# An antibody Fv against a NifU family protein

The target is a NifU family protein from Chloroflexota, possibly a single domain of it. The site is a mostly helical surface with an adjoining loop.

Target sequence: MTDQTTTDEQRLKDLLQNISSYMEQYHNGWVKYVEFDGKVLKVQLGGACNGCDLTQTTLNGWIAGTIKPFFPQIESVEAV

Starting Fv, heavy chain (HC) and light chain (LC): VH: QVQLVQSGAEVKKPGSSVKVSCKASGGSFDDYEVSWVRQAPGQGLEWMGGIAPPVEYTNYAQKFQGRVTITADESSAYMELSSLRSEDTAVYYCATLELFKEIYGFQYWGQGTLVTVSS VL: DIQMTQSPSTLSASVGDRVTITCRASQNVNKFVAWYQQKPGKAPNLLIYKASNLYTGVPSRFSGSGSGTEFTLTISSLQPDDLATYYCQQYLDGRTFGQGTKVEVK

Folding the sequences together gives this model.
């Protein structure tokens, strides 16, 4: 059943794009999808978010909290 | 804890649209997901879709894809259902969950809005 | 969409009885199931989340179990206040309610 897995990955990328757009508008930063192993979502962070008032740990927590209601199988979000 | 107040009952003709509102009393939806759930008279609960207001991400039930639009602003969420039919007569609830509690069941519910579709 | 099938549709039980309601998912939903109680004329209330976790303020006579495709809600000793309709809901992929189980007190 590869079609469902592909659909889930695309929905996750779409959600990350919305999160990235929010970060661009309010924090002058961004997030990009790297990989998802079924439990851990790896992302890349960039822009002003690396040097602003938010720590990387706090930002990863906010991203995870926003994603998990839609993808409860995700256990953690890690920046690479 | 958030209190949700919905707009009043509406009577609509077939083919028209309805927009129901849900306001977070004394607060905002910054840390919440908001969903819409309907219940036809004497029938069960039916999830229509939801939105994460800060990032404006929406997820719709397949049955309603193309007919429902869910939006939000700072303290209100909205559900618009188009091309109404008599089968859309129902009580429409907004329901929320707190993003960071990892509960993901709907913790808070509005009072419901009766929408009646009749010719 | 993932379908949730509840049984029974209606049950009648006496105060003090043990009541069991079952819910079957059309595919594996892991533990991502919630249970709700709805009293006549009222919005639903959350009882159980993640199959077995009791939500804050819910009486301890309520419990949930299951994983994968089969889930149960149990009321260990039915009280008059438990007259309601009960719904399961999967939340792994979108959200889908079961059709409900109406519990009547005889």
């Amino acid at each position: 059943m590869t079609d469902q897995t592909t659909t889930d990955e695309q929905r996750l990328k779409d959600l990350l794009q919305n999160i990235s757009s929010y970060m661009e508008q309010y924090h002058n930063g961004w997030v990009k999808y790297v990989e998802f192993d079924g439990k851990v979502l790896k992302v890349q962070l960039g822009g002003a978010c690396n040097g602003c008032d938010l720590t990387q740990t706090t930002l990863n927590g906010w991203i995870a909290g926003t994603i998990k209601p839609f993808f409860p199988q995700i256990e953690s979000v890690e920046a690479v | 804890q958030v209190q949700l107040v919905q707009s009043g009952a509406e009577v609509k003709k077939p083919g028209s649209s309805v927009k129901v509102s849900c306001k977070a009393s004394g607060g905002s939806f910054d840390d919440y997901e908001v969903s819409w759930v309907r219940q036809a008279p004497g029938q069960g609960l039916e999830w229509m879709g939801g939105i994460a207001p800060p990032v404006e991400y929406t997820n719709y039930a397949q049955k309603f894809q193309g007919r429902v639009t869910i939006t939000a602003d700072e303290s209100s969420a909205y559900m618009e259902l188009s091309s109404l039919r008599s089968e859309d007569t129902a009580v429409y609830y907004c329901a929320t969950l707190e993003l960071f509690k990892e509960i993901y069941g709907f913790q808070y519910w509005g009072q419901g809005t009766l929408v009646t579709v009749s010719s | 969409d993932i379908q949730m099938t509840q049984s029974p549709s209606t049950l009648s039980a006496s105060v003090g009885d043990r009541v069991t309601i079952t819910c079957r998912a059309s595919q594996n939903v892991n533990k991502f199931v919630a249970w709700y109680q709805q009293k006549p004329g009222k919005a639903p209330n959350l009882l159980i989340y993640k199959a077995s976790n009791l939500y804050t303020g819910v009486p301890s006579r309520f419990s949930g179990s299951g994983s994968g495709t089969e889930f149960t809600l149990t009321i260990s000793s039915l009280q008059p206040d438990d007259l309601a309709t009960y719904y399961c809901q999967q939340y792994l992929d979108g959200r889908t309610f079961g059709q409900g189980t109406k519990v009547e007190v005889k």

Numbering is sequential along each chain, and residues without HC or LC belong to the target. Every structure and outcome here is a computed prediction, not a measurement.

## Around Pro69 and Phe70

The first design changes HC tyrosine 104 to serine, in CDR-H3, where the ring lies against Lys68 and Pro69. Against the starting Fv, predicted binding strongly favors the original. The variant has no reliable pose, probably because serine is too small to cover that surface.

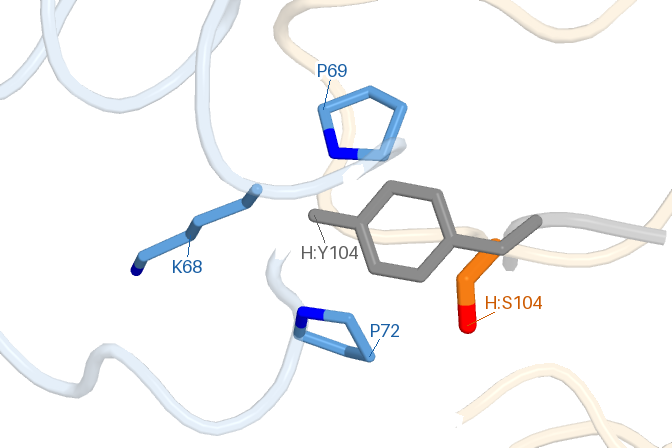
HC tyrosine 104 to serine beside Lys68, Pro69 and Pro72, with the old side chain gray, the new one orange and target residues blue. In every panel, a dashed line is a polar contact in that particular model; only those that persist from model to model count as bonds in the text.

Next come HC tyrosine 57 to aspartate (CDR-H2) and LC aspartate 93 to glutamate (CDR-L3). The tyrosine contacts Asp14, Leu15 and Phe70; the aspartate hydrogen-bonds to Gln4 and pairs with Arg11, close to Asp8. Together they severely compromise predicted affinity, and again no dependable pose emerges. Trading a ring for a carboxylate beside Asp14 is a plausible cause, though neither substitution is tested alone.

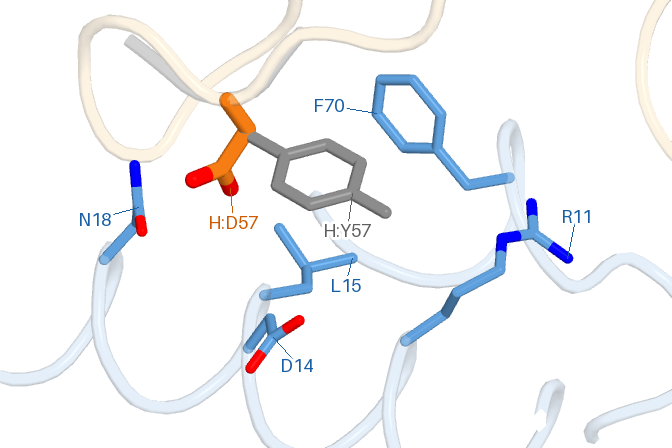
HC tyrosine 57 to aspartate, overlaid on the earlier pose, with Arg11, Asp14, Leu15, Asn18 and Phe70.

HC asparagine 59 to aspartate (CDR-H2) is paired with HC leucine 99 to glutamine (CDR-H3). The asparagine rests on Phe70, while the leucine grazes Gly65 and Pro69. Swapping these in is expected to strengthen binding, and this becomes the running best. HC Asp59 keeps Phe70 and adds a salt bridge to Arg11, and HC Gln99 settles against Gly65. Either could account for the gain.

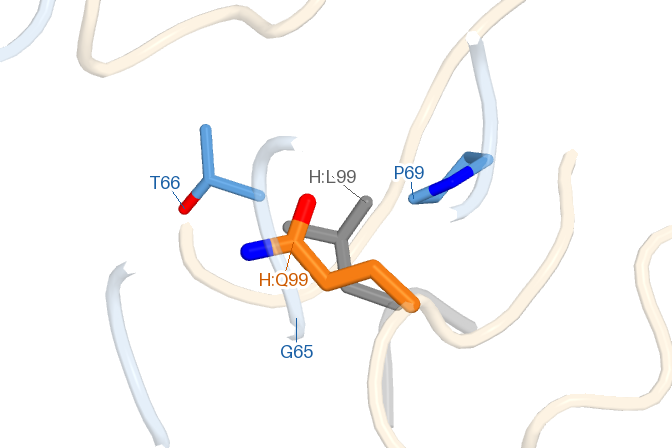
HC leucine 99 to glutamine, with Gly65, Thr66 and Pro69.

## The CDR-H2 tip and the flanking loops

The next design combines HC glutamate 33 to tyrosine (CDR-H1) with HC valine 55 to asparagine (CDR-H2). The glutamate lies by Pro69 and Phe70. The valine nestles among Asn18, Ile19, Tyr22, Trp62 and Thr66, with a backbone hydrogen bond to Asn18. The short version: likely much worse binding. The pose shifts; HC Tyr33 touches Pro69 and Phe70, but HC Asn55 holds no lasting contact and HC Gln99 leaves Gly65. An amide may suit this largely hydrophobic pocket poorly, or the tyrosine's bulk may displace the Fv.

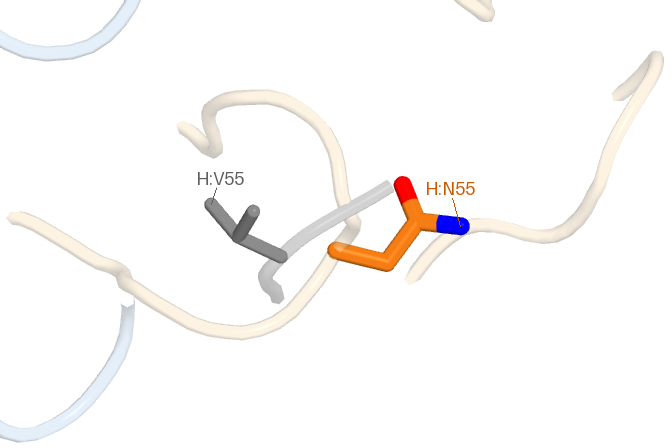
HC valine 55 to asparagine, with the old binder overlaid on the new pose and no target residue near enough to draw.

HC glutamate 56 to asparagine comes with LC leucine 92 to asparagine. The former hydrogen-bonds to Asn18 through the backbone, and the latter leans on Gln73. Against the running best, predicted binding is a tie, so neither is kept. The backbone bond survives, needing no particular side chain, while LC Asn92 only brushes Phe70, Pro72 and Gln73.

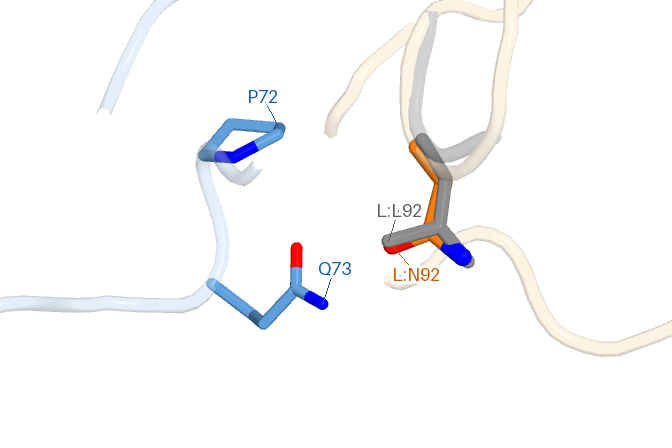
LC leucine 92 to asparagine, with Pro72 and Gln73.

HC proline 54 to leucine alters a CDR-H2 residue that scarcely reaches Tyr22. Introduced alone, it improves predicted affinity and joins the running best. Leucine now packs against Tyr22, so the longer hydrophobic side chain probably buries more of that ring.

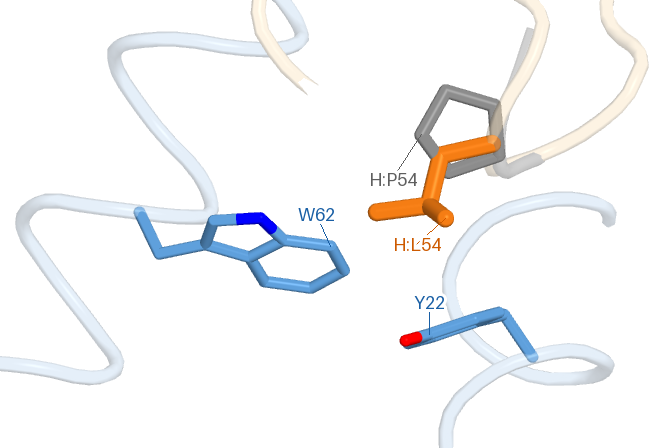
HC proline 54 to leucine, with Tyr22 and Trp62.

## Gln4, Asp8 and Arg11

Now HC glutamate 33 to valine accompanies LC aspartate 93 to serine. Here the glutamate touches Phe70, and the aspartate pairs with Arg11 but sits near the like charge of Asp8. The pair yields a stronger predicted binder, and both are carried forward. HC Val33 covers Pro69 and Phe70, while LC Ser93 gives up the salt bridge and hydrogen-bonds to Gln4 and Asp8. Removing charge from a nonpolar patch and relieving repulsion are both reasonable explanations.

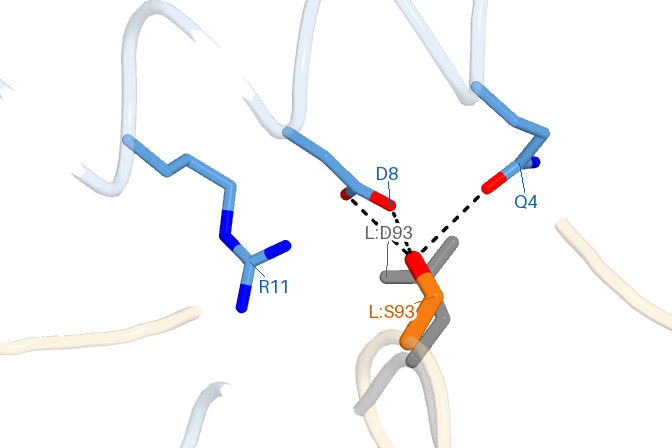
LC aspartate 93 to serine, with Gln4, Asp8 and Arg11.

HC aspartate 59 to asparagine and LC serine 93 to asparagine change the partners of Arg11 and Phe70, and of Gln4 and Asp8, respectively. In short, likely no change in binding, and the running best stays. The salt bridge and both hydrogen bonds disappear, leaving HC Asn59 on Phe70 and LC Asn93 skimming Gln4 and Arg11. These polar links may be worth less than they look.

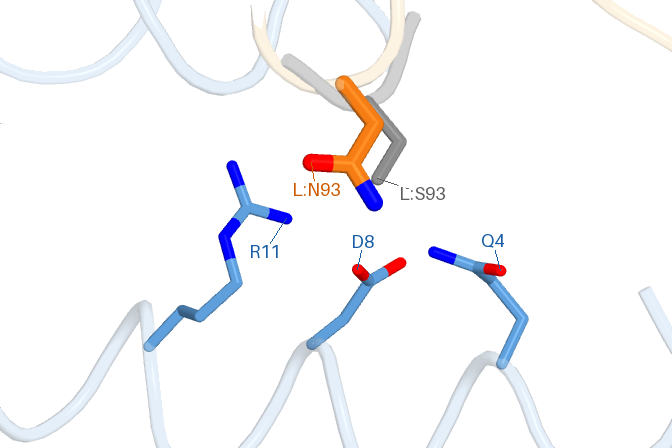
LC serine 93 to asparagine, with Gln4, Asp8 and Arg11.

## From Trp62 to Gln73

HC tyrosine 104 to tryptophan is joined by LC arginine 95 to tyrosine (CDR-L3). The old tyrosine covers Lys68 and Pro69; the arginine just reaches Pro69. In predicted binding, the advantage goes to the running best. Yet HC Trp104 adds Pro72, and LC Tyr95 hydrogen-bonds to the Pro69 backbone, so the contacts do not explain the loss.

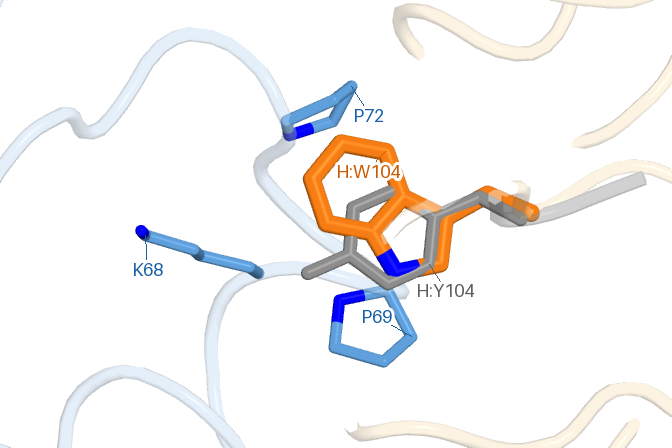
HC tyrosine 104 to tryptophan, with Lys68, Pro69 and Pro72.

HC aspartate 59 to asparagine returns, with HC phenylalanine 100 to tyrosine (CDR-H3). The aspartate engages Arg11 and Phe70, and the phenylalanine lies on Trp62 and Gly65. Predicted affinity is conserved, and neither is adopted. Both keep their packing, and the lost Arg11 salt bridge again appears dispensable.

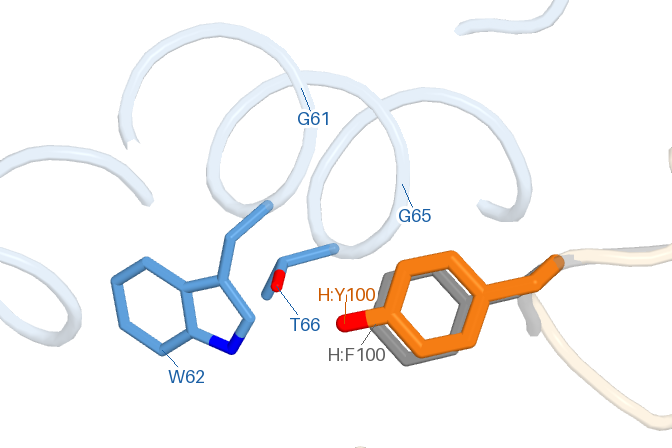
HC phenylalanine 100 to tyrosine, with Gly61, Trp62, Gly65 and Thr66.

Another design pairs HC phenylalanine 100 to tyrosine, over Trp62 and Gly65, with LC leucine 92 to methionine, against Gln73. The modelled result is an equally good binder, leaving the running best in place. Both preserve their packing, and a new hydrogen bond from HC Tyr100 to Trp62 brings no evident benefit.

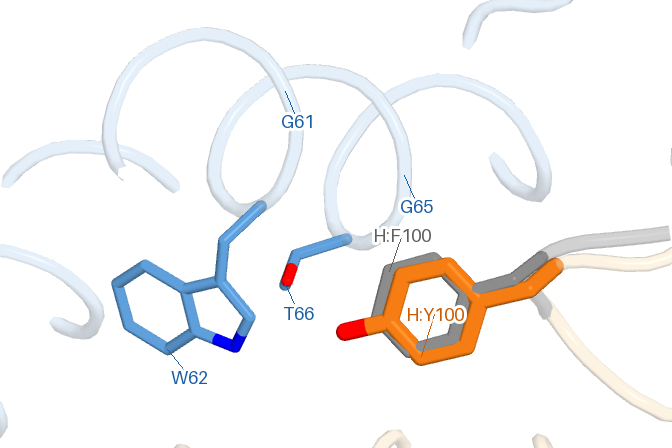
HC phenylalanine 100 to tyrosine in this design, with Gly61, Trp62, Gly65 and Thr66.

HC tyrosine 104 to phenylalanine removes only the hydroxyl from the ring on Lys68 and Pro69. Binding is likely unchanged, so tyrosine stays. Phenylalanine keeps both contacts and reaches Pro72. Taken with the serine result, this suggests that the ring does the work.

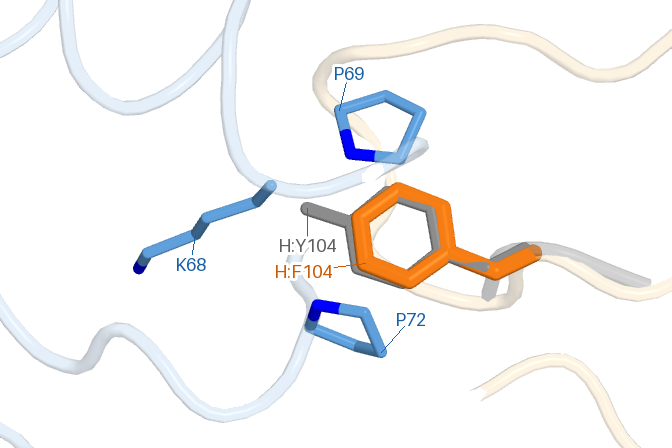
HC tyrosine 104 to phenylalanine, with Lys68, Pro69 and Pro72.

HC alanine 52 to tryptophan enlarges a CDR-H2 residue touching Phe70. Predicted binding favors the running best by a wide margin. The indole contacts Thr66 and Phe70, but HC Val55 loses Trp62 and Thr66, apparently wedged away from its pocket.

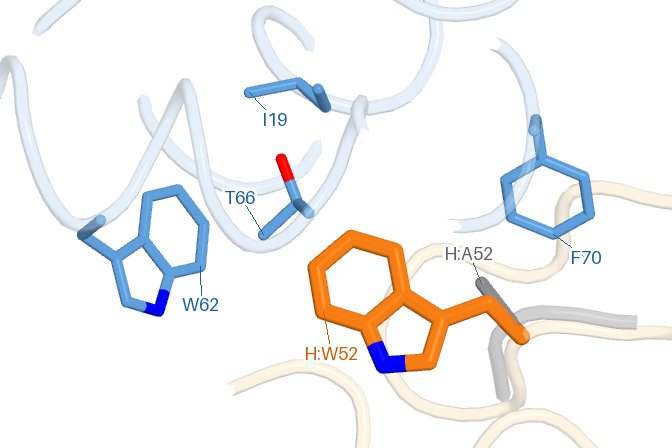
HC alanine 52 to tryptophan, with Ile19, Trp62, Thr66 and Phe70.

HC phenylalanine 100 to arginine, over Trp62 and Gly65, comes with LC phenylalanine 32 to tyrosine (CDR-L1), over Pro72 and Gln73. Computed affinity holds level, and neither is retained. HC Arg100 only grazes Gly61 and Trp62, while LC Tyr32 adds a hydrogen bond to the Pro72 backbone and HC Gln99 gains Pro69. Gains may offset the lost packing, or that ring may matter little.

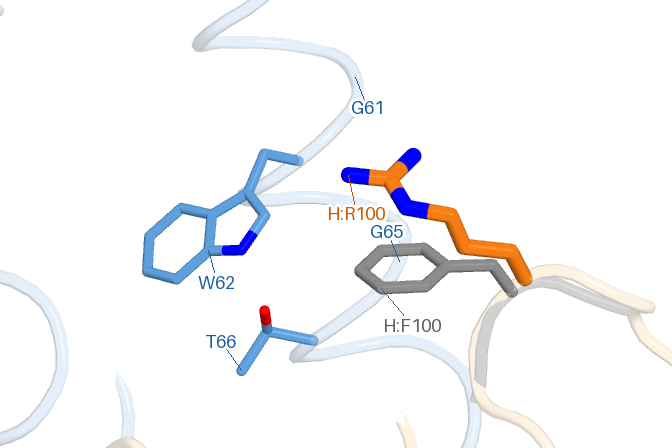
HC phenylalanine 100 to arginine, with Gly61, Trp62, Gly65 and Thr66.

HC tyrosine 104 to phenylalanine, on Lys68 and Pro69, is combined with LC tyrosine 91 to asparagine (CDR-L3), on Pro72. The variant is expected to bind equally well, so the running best stands. LC Asn91 makes little contact with Pro72, but HC Phe104 reaches it and LC Arg95 hydrogen-bonds to the Pro69 backbone, perhaps compensating.

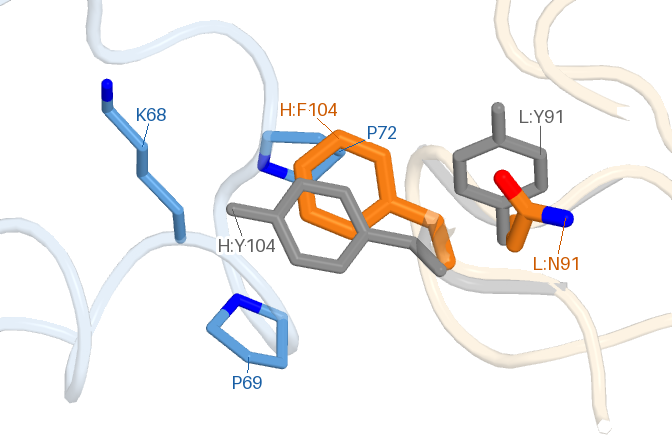
HC tyrosine 104 to phenylalanine and LC tyrosine 91 to asparagine, with Lys68, Pro69 and Pro72.

## The whole interface

The best design carries HC Val33, Leu54, Asp59 and Gln99 with LC Ser93. It is predicted to bind far better than the start, through a confidently modelled interface in which HC Gln99 hydrogen-bonds to Thr66.

Final sequence: VH: QVQLVQSGAEVKKPGSSVKVSCKASGGSFDDYVVSWVRQAPGQGLEWMGGIAPLVEYTDYAQKFQGRVTITADESSAYMELSSLRSEDTAVYYCATLEQFKEIYGFQYWGQGTLVTVSS VL: DIQMTQSPSTLSASVGDRVTITCRASQNVNKFVAWYQQKPGKAPNLLIYKASNLYTGVPSRFSGSGSGTEFTLTISSLQPDDLATYYCQQYLSGRTFGQGTKVEVK

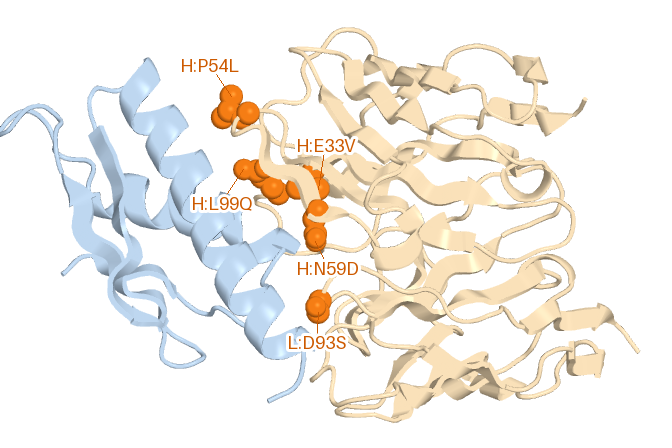
The final complex, with the target pale blue, the binder pale orange and changed side chains as orange spheres.

The predictions favor hydrophobic coverage of two patches. For the pocket around Ile19, Tyr22 and Trp62, they favor leucine at HC 54 and valine at HC 55, with a small residue at HC 52 and backbone hydrogen bonds to Asn18. Around Pro69 and Phe70, they favor valine at HC 33, tyrosine at HC 57, and tyrosine or phenylalanine at HC 104. Near Asp8, a neutral polar residue at LC 93 looks suitable, while HC 56, 59 and 100 and LC 92 appear tolerant.

They argue against bulk at HC 52 and losing the ring at HC 104, and, from paired substitutions only, against an amide at HC 55 or a carboxylate at HC 57. Extra hydrogen bonds or salt bridges offer no dependable predicted gain.